Q: What surface does this antibody Fv cover on its target, a Streptomyces response regulator transcription factor?

Target: MSHREIEVVRLLAEGRSNRAIAEALYLSEATVKTHLVRVHRKLRVDNRAAAVSAAVRRGLLELT

Starting Fv: VH: EVQLVQSGAEVKKPGASVKVSCKASGYNFTSHAMHWVRQAPGQGLEWIGGINIFANVAYYRRKFQGRVTMTADTSTSTVYMELSSLRSEDTAVYYCARLQRNSVRGLNYLDYWGQGTLVTVSS VL: DVQVTQSPSSLSASVGDRVTITCRSSQSVLGSDGKNKLSWYLHKPGKAPQLLIYDASNRASGVPDRFSGSGSGTDFTLTISSLQPEDFATYYCLQLYKNSLTFGQGTKVEIK

Co-folded model of the target and the binder:
Amino acid sequence: MSHREIEVVRLLAEGRSNRAIAEALYLSEATVKTHLVRVHRKLRVDNRAAAVSAAVRRGLLELT
Amino acid sequence: EVQLVQSGAEVKKPGASVKVSCKASGYNFTSHAMHWVRQAPGQGLEWIGGINIFANVAYYRRKFQGRVTMTADTSTSTVYMELSSLRSEDTAVYYCARLQRNSVRGLNYLDYWGQGTLVTVSS
Amino acid sequence: DVQVTQSPSSLSASVGDRVTITCRSSQSVLGSDGKNKLSWYLHKPGKAPQLLIYDASNRASGVPDRFSGSGSGTDFTLTISSLQPEDFATYYCLQLYKNSLTFGQGTKVEIK
Repeated sequence: MSHREIEVVRLLAEGRSNRAIAEALYLSEATVKTHLVRVHRKLRVDNRAAAVSAAVRRGLLELT
Repeated sequence: EVQLVQSGAEVKKPGASVKVSCKASGYNFTSHAMHWVRQAPGQGLEWIGGINIFANVAYYRRKFQGRVTMTADTSTSTVYMELSSLRSEDTAVYYCARLQRNSVRGLNYLDYWGQGTLVTVSS
Repeated sequence: DVQVTQSPSSLSASVGDRVTITCRSSQSVLGSDGKNKLSWYLHKPGKAPQLLIYDASNRASGVPDRFSGSGSGTDFTLTISSLQPEDFATYYCLQLYKNSLTFGQGTKVEIK
């Protein structure tokens, strides 16, 4: 996964909306949605919680 | 007003298990991880582990790995910590504490705490 | 594993004294965002711990301004400028960096 995709998943793990993620990263909501589509495809998941869990399992993200 | 209300005191024998609950109110339950911290008599604060409720992923200090399970019930806004194979050194006050984490603002601290649950393990 | 050591383990002081407590981390807790992932807590017997300072130097809401935090990287200080009767307690620092949580062993502040 790209650095940007990892940043998006990290903010997702903090319970943020796509709007809040877009604001935090200086991206459009459309760009955040595109990143999330790519993340779901790469991690073979179909929801936001599963995306976070899969990223942790692959060592791409640590939760605290 | 954020509140964390824990279950009442417990007395257990060595080898038993205990399950402590922490009911949250006053905020969006899944937006914050919940952590567990204990204090044994005459000892300092000791981190046990935490649970990311949004992702339903728990993580434990290595010392407790294999003896502790943390779960969340979103329908009741309640987190549980179960500690098994109890020993006398597990006698402590157990606290739940909410994580304030905002990686954009650099926030990372335990902002609200439960009242504590005394667990006594005695023969 | 990040180790966190407080100094002193205990101290005796009188009301009105200036009290200084140090916390040393075995690894830097300075994040890439320029913020130190270190917080300070007050704990009295029979009560829940209370947040005093976050990000090394920011007072939590409702905390009196006699409490201040300073430091960066590995070395941190909590200062109580004029000790009050309600400040006799045990103080803990906590590091929350790189997905680990470690409390210092605590500093007990006792009445002289």

A: It covers a helix end and loop around target Glu14 and Arg16, a helical patch around Val52, and the tail ending in Leu63 and Thr64. Numbering is sequential along each chain. All structures and binding outcomes here come from evaluating computer models, not from measurement.

Q: What does heavy Asn102Asp do?

A: It is predicted to bind better and becomes the baseline. In CDR-H3, a hydrogen bond to target Arg16 becomes a salt bridge, which probably outweighs placing a negative charge near target Glu14.

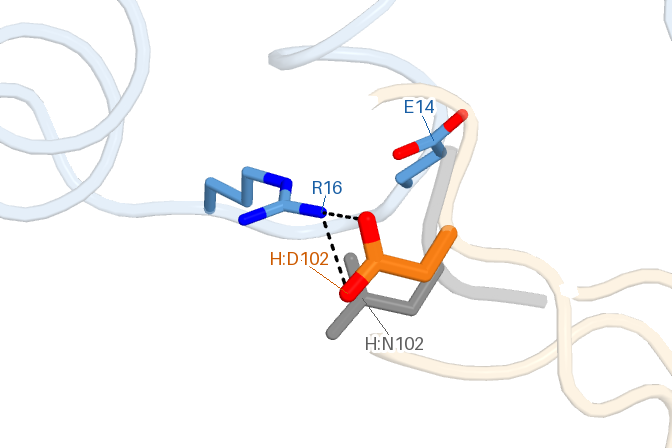
Heavy Asn102Asp beside target Glu14 and Arg16, with the old side chain gray, the new one orange and target residues blue. In every panel, a dashed line is a polar contact in that particular model; the description keeps to bonds found in a majority of the models.

Q: And heavy Ser31Arg + heavy Asn52Ile + heavy Leu110Ile + light Tyr97Gly?

A: This design ranks higher, and all four substitutions carry forward. Heavy Arg31 in CDR-H1 rests against target Glu14, heavy Ile52 gives up a hydrogen bond to target Ala13, and heavy Ile110 stays off the interface. In CDR-L3, light Gly97 and Lys98 gain backbone hydrogen bonds to target Thr64 and Leu63, respectively. Removing the tyrosine may let the tail approach, though no substitution is isolated.

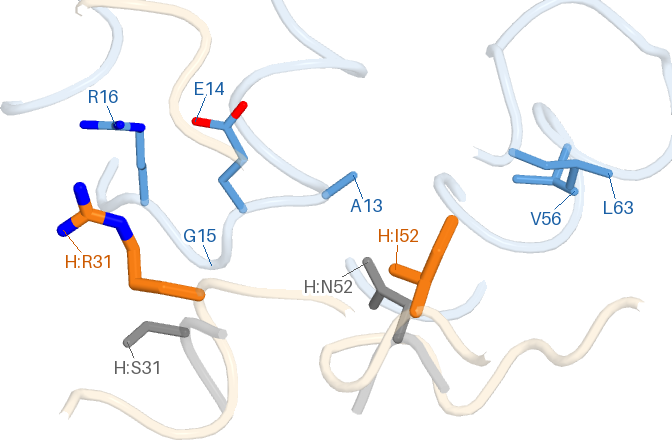
Heavy Asn52Ile + heavy Ser31Arg with target Ala13, Glu14, Gly15, Arg16, Val56 and Leu63.

Q: How does light Leu96Ile fare?

A: It ranks about the same, so the baseline stands. This CDR-L3 residue now grazes target Thr64, and heavy Arg101 gains a hydrogen bond there, but heavy Arg31 loses its packing against target Glu14.

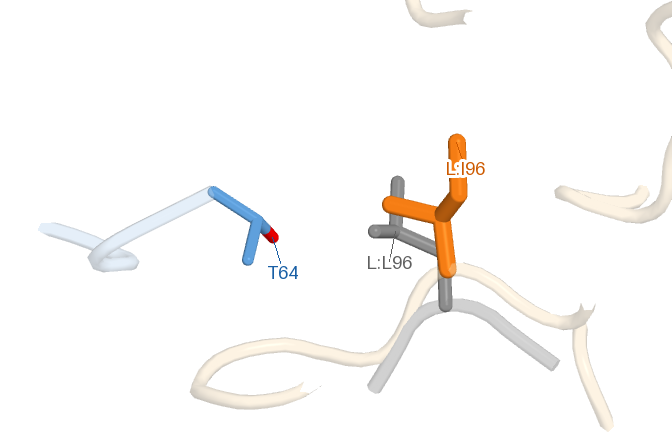
Light Leu96Ile near target Thr64.

Q: What about heavy Asn108Thr?

A: Predicted binding is worse, and it is dropped. Threonine in CDR-H3 presses against target Thr64, which asparagine only brushes, while heavy Tyr59 loses its hydrogen bond to the target Leu63 backbone. The branched side chain may nudge the tail aside.

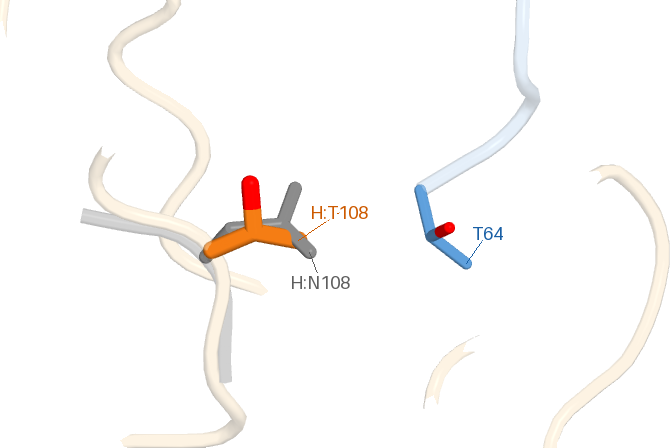
Heavy Asn108Thr near target Thr64.

Q: What comes of heavy Arg31Ser + light Lys37Arg + light Leu96Ile + light Asn99Ser?

A: The design ranks lower and is set aside. Light Arg37 gains a salt bridge to target Glu62, and light Ile96 and Ser99 lie against the tail. However, heavy Ser31 scarcely reaches target Glu14, and light Lys98 loses a backbone hydrogen bond to target Thr64. A new salt bridge does not guarantee a net gain.

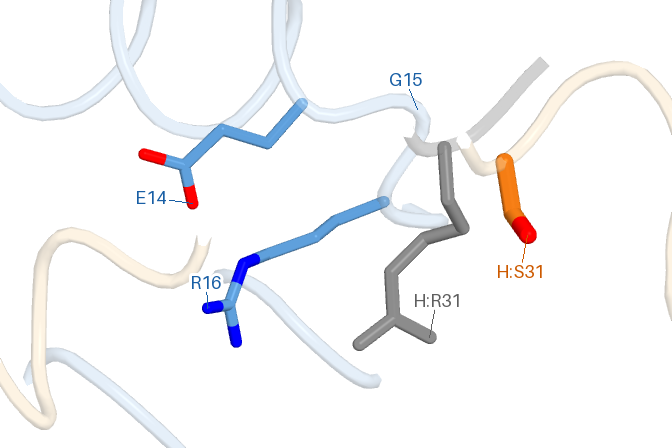
Heavy Arg31Ser with target Glu14, Gly15 and Arg16.

Q: And heavy Leu99His + heavy Asp102Asn?

A: It is roughly level with the baseline, which stays. Heavy His99 in CDR-H3 reaches target Thr64, where leucine has no steady contact, while heavy Asn102 reduces the salt bridge with target Arg16 to a hydrogen bond. A gain and a loss may cancel.

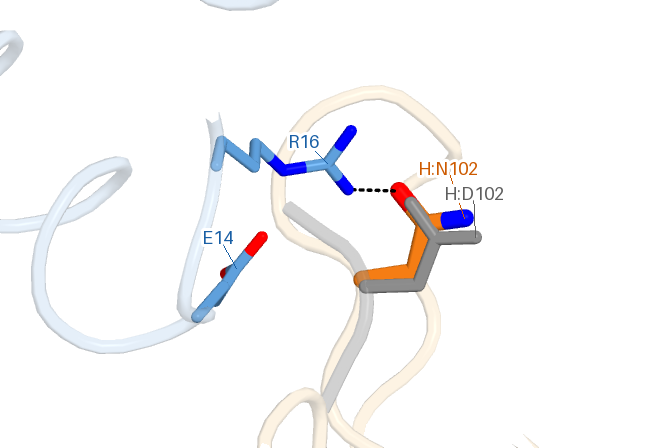
Heavy Asp102Asn with target Glu14 and Arg16.

Q: What happens with heavy Arg31Ser + heavy Ile53Val?

A: Predicted binding is essentially unchanged, and neither is kept. Serine gives up arginine's packing against target Glu14, and heavy position 53 in CDR-H2 makes no steady contact either way. This suggests the arginine is not essential.

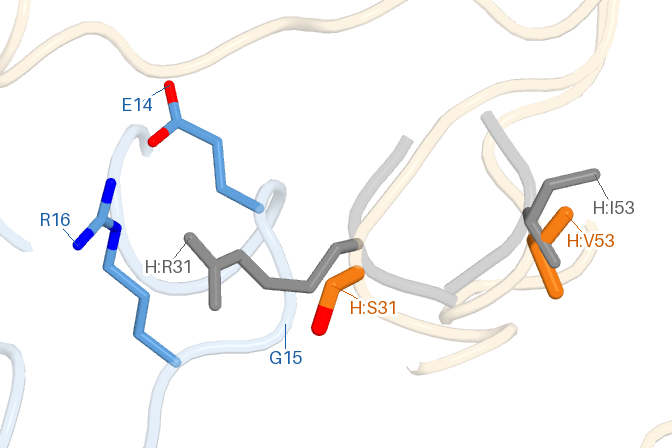
Heavy Arg31Ser + heavy Ile53Val with target Glu14, Gly15 and Arg16.

Q: How about heavy Tyr59Pro + light Lys98Ile?

A: The pair ranks lower and is discarded. Proline in CDR-H2 still touches target Leu63 but cannot donate tyrosine's hydrogen bond. Light Ile98 stays against target Glu62 yet loses the backbone bonds to target Thr64. Either loss could loosen the tail.

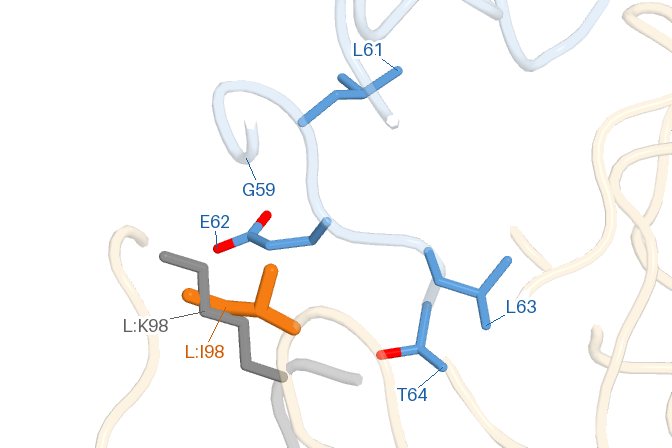
Light Lys98Ile with target Gly59 and Leu61 through Thr64.

Q: And heavy Ile53Val + light Leu96Ile?

A: Together they are predicted to bind better, giving a new baseline. Heavy Val53 has no steady contact, and light Ile96 only skims target Thr64. Elsewhere, heavy Arg101 gains a hydrogen bond and packing at target Thr64, and heavy Val104 meets target Ala24. Neither substitution improves the earlier designs containing it, and the contacts do not fully explain the difference.

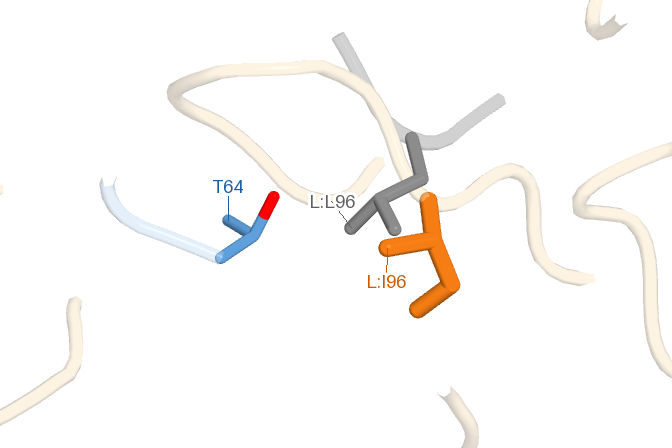
Light Leu96Ile beside target Thr64.

Q: What does light Ser32Asp + light Lys98Phe do?

A: It ranks far lower, leaving the baseline in place. Light Phe98 lies against target Ala13 and Leu61, without lysine's backbone bonds to target Leu63 and Thr64. Heavy Tyr59 and light Asn99 also lose their bonds to target Leu63, while light Asp32 in CDR-L1 remains peripheral. The new hydrophobic contact seems a poor exchange for that network.

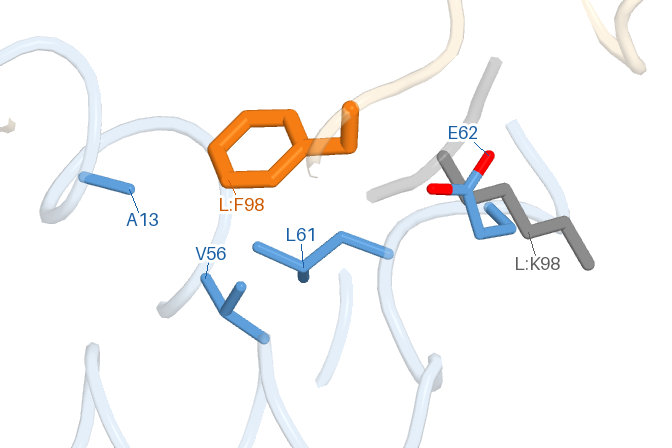
Light Lys98Phe, with the old binder laid onto the new pose, near target Ala13, Val56, Leu61 and Glu62.

Q: What about heavy Arg31Lys + heavy Asp102Ser + heavy Val104Glu + heavy Asn108Gly?

A: This is predicted to bind far worse, and none is kept. The salt bridge to target Arg16 passes from heavy position 102 to Glu104, replacing valine's packing against target Arg16 and Ala24. Heavy Lys31 contacts target Glu14 and heavy Gly108 bonds to target Thr64, but heavy Tyr59 and Arg101 lose hydrogen bonds to the tail. The blame cannot be assigned to one substitution.

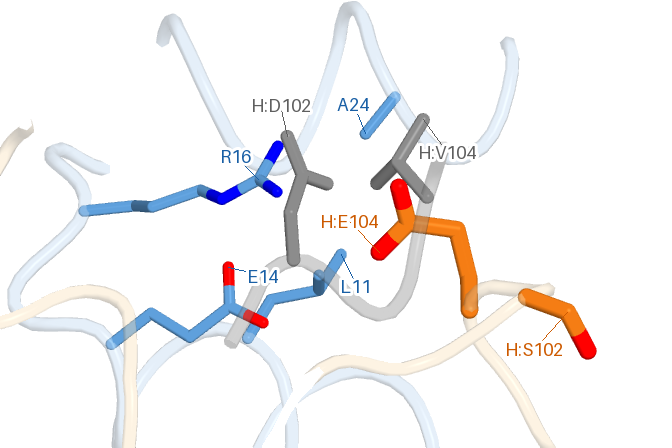
Heavy Val104Glu + heavy Asp102Ser with target Leu11, Glu14, Arg16 and Ala24.

Q: And heavy Asp102Asn + light Gly97Ile?

A: It ranks far below the baseline and is dropped. The salt bridge to target Arg16 reverts to a hydrogen bond, light Ile97 loses glycine's bond to target Thr64, and light Lys98 and heavy Tyr59 lose theirs to target Leu63. Since heavy Asn102 also appears in a design that ranks level, bulk at light position 97 is the likelier main cause.

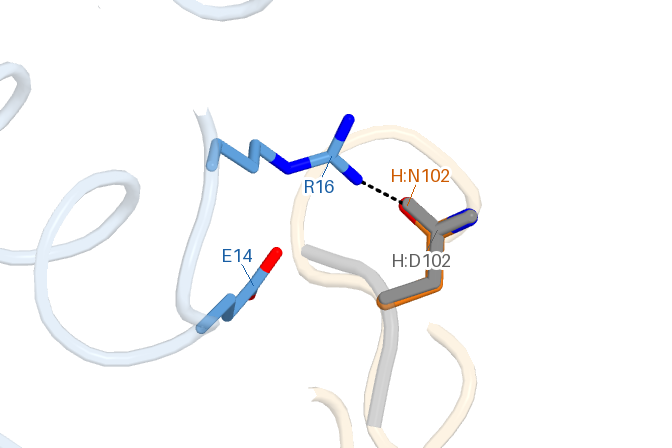
Heavy Asp102Asn beside target Glu14 and Arg16.

Q: How does heavy Ala33Gly + heavy Leu99His compare?

A: It ranks higher and becomes the baseline. Heavy His99 sits against target Thr64, as leucine by now does, and heavy position 33 in CDR-H1 has no steady contact before or after. Target Thr64 also gains packing from heavy Tyr59 and light Ile96, and a backbone hydrogen bond from light Asn99. The pair may help the tail settle between the chains.

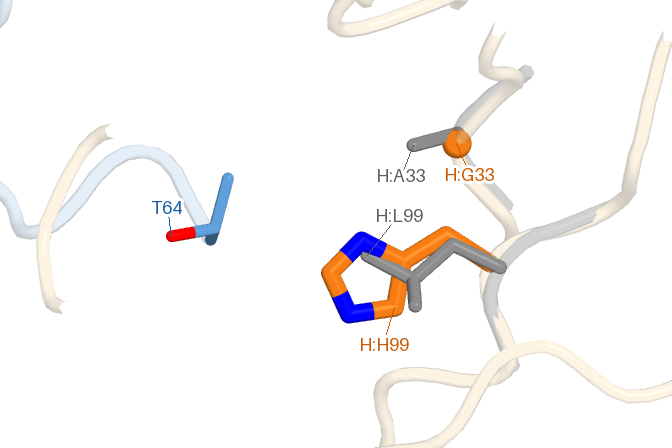
Heavy Leu99His + heavy Ala33Gly with target Thr64.

Q: What of heavy Arg101Tyr?

A: The ranking is about unchanged, so arginine stays. This CDR-H3 position trades hydrogen bonds to the backbone of target Glu62, Leu63 and Thr64 for packing against target Arg10, while still touching Thr64. The ring's contact may compensate for the lost bonds.

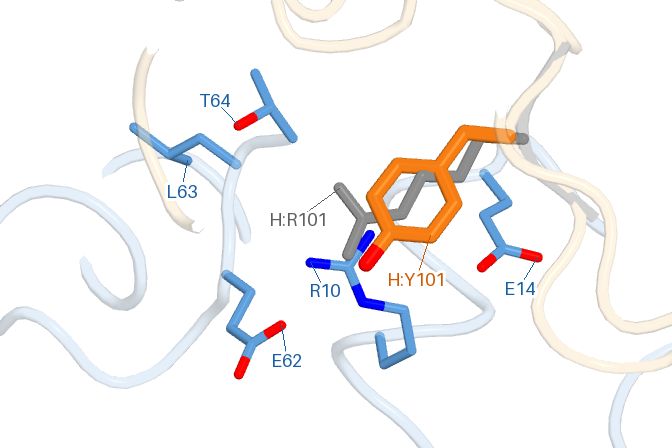
Heavy Arg101Tyr with target Arg10, Glu14, Glu62, Leu63 and Thr64.

Q: And heavy Arg31Val + light Ser100Thr?

A: Worse binding is predicted, and the baseline holds. Heavy Arg31 lies along target Gly15 and Arg16, whereas valine hardly reaches that loop. In CDR-L3, light positions 99 and 100 lose backbone hydrogen bonds to target Thr64. Either site could account for the drop.

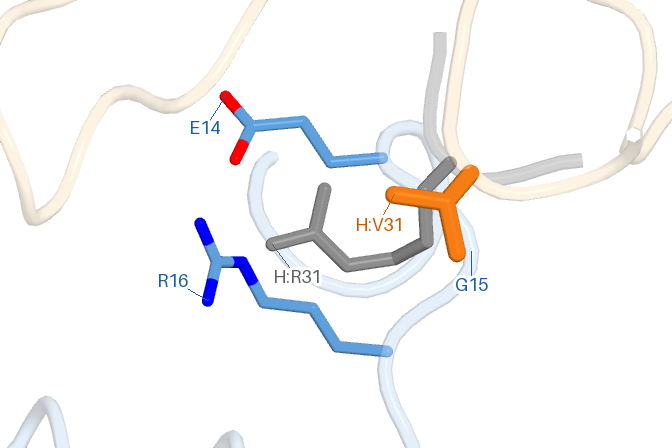
Heavy Arg31Val with target Glu14, Gly15 and Arg16.

Q: What follows from heavy Phe54Leu + heavy Arg101Ser?

A: The design ranks far lower and is not kept. Heavy Phe54 in CDR-H2 spans target Leu12, Gly15, Arg48 and Val52, while leucine meets only Ala13. Heavy Ser101 loses arginine's hold on the tail. Both side chains shrink, probably weakening separate parts of the interface at once.

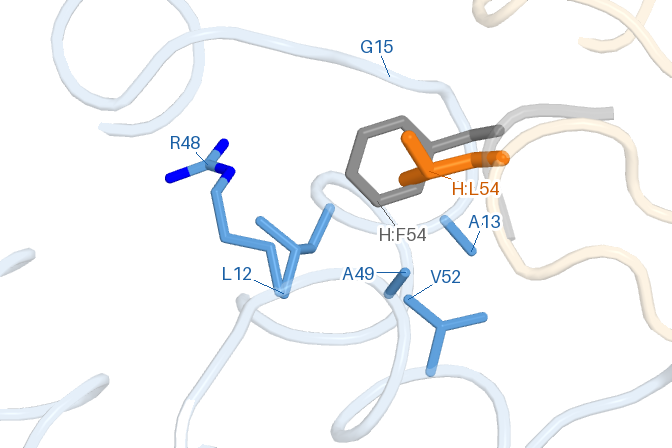
Heavy Phe54Leu with target Leu12, Ala13, Gly15, Arg48, Ala49 and Val52.

Q: And heavy Asn108Asp?

A: It is predicted to bind worse, so asparagine stays. The faint contact with target Thr64 disappears, heavy Arg101 loses its bond to target Glu62, and heavy Ala55 and Val57 lose some helix packing. A negative charge may be unwelcome near the acidic tail.

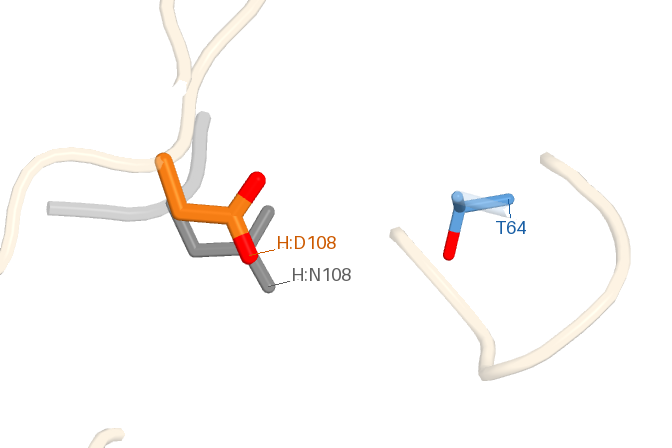
Heavy Asn108Asp near target Thr64.

Q: Which design is best overall?

A: It carries heavy Ser31Arg + Ala33Gly + Asn52Ile + Ile53Val + Leu99His + Asn102Asp and light Leu96Ile + Tyr97Gly. It ranks far higher than the start, with a confidently predicted interface.

Final Fv: VH: EVQLVQSGAEVKKPGASVKVSCKASGYNFTRHGMHWVRQAPGQGLEWIGGIIVFANVAYYRRKFQGRVTMTADTSTSTVYMELSSLRSEDTAVYYCARHQRDSVRGLNYIDYWGQGTLVTVSS VL: DVQVTQSPSSLSASVGDRVTITCRSSQSVLGSDGKNKLSWYLHKPGKAPQLLIYDASNRASGVPDRFSGSGSGTDFTLTISSLQPEDFATYYCLQIGKNSLTFGQGTKVEIK

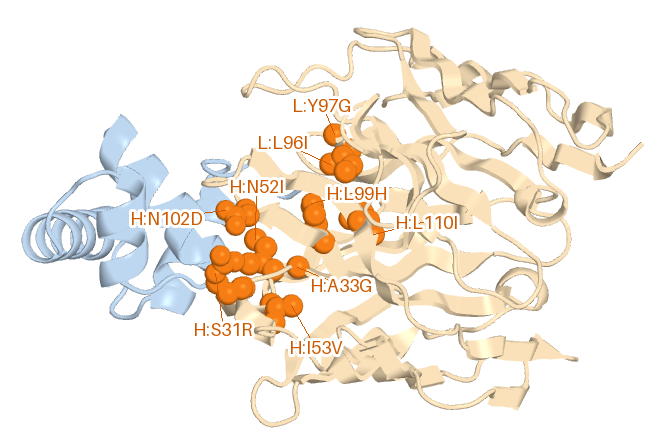
The whole final complex, target pale blue and binder pale orange, with side chains that differ from the start as orange spheres.

Q: What does this target want from a binder?

A: The predictions favor a hydrogen-bonded cradle for target Leu63 and Thr64, built from the backbone of light residues 97 to 100, with glycine at 97 and lysine at 98, and supported by heavy Tyr59. Heavy His99 paired with Gly33 also suits it, as does a large side chain, arginine or tyrosine, at heavy 101. Near target Arg16, they favor aspartate at heavy 102, with nonpolar heavy Val104 retained alongside. Aromatic heavy Phe54 and small, nonpolar heavy Ala55 and Val57 cover the helical patch.

They disfavor threonine or aspartate at heavy 108. On the less certain evidence of combined substitutions, they also argue against bulk at light 97, hydrophobic replacements at light 98, proline at heavy 59, and shrinking heavy 54 and 101 together.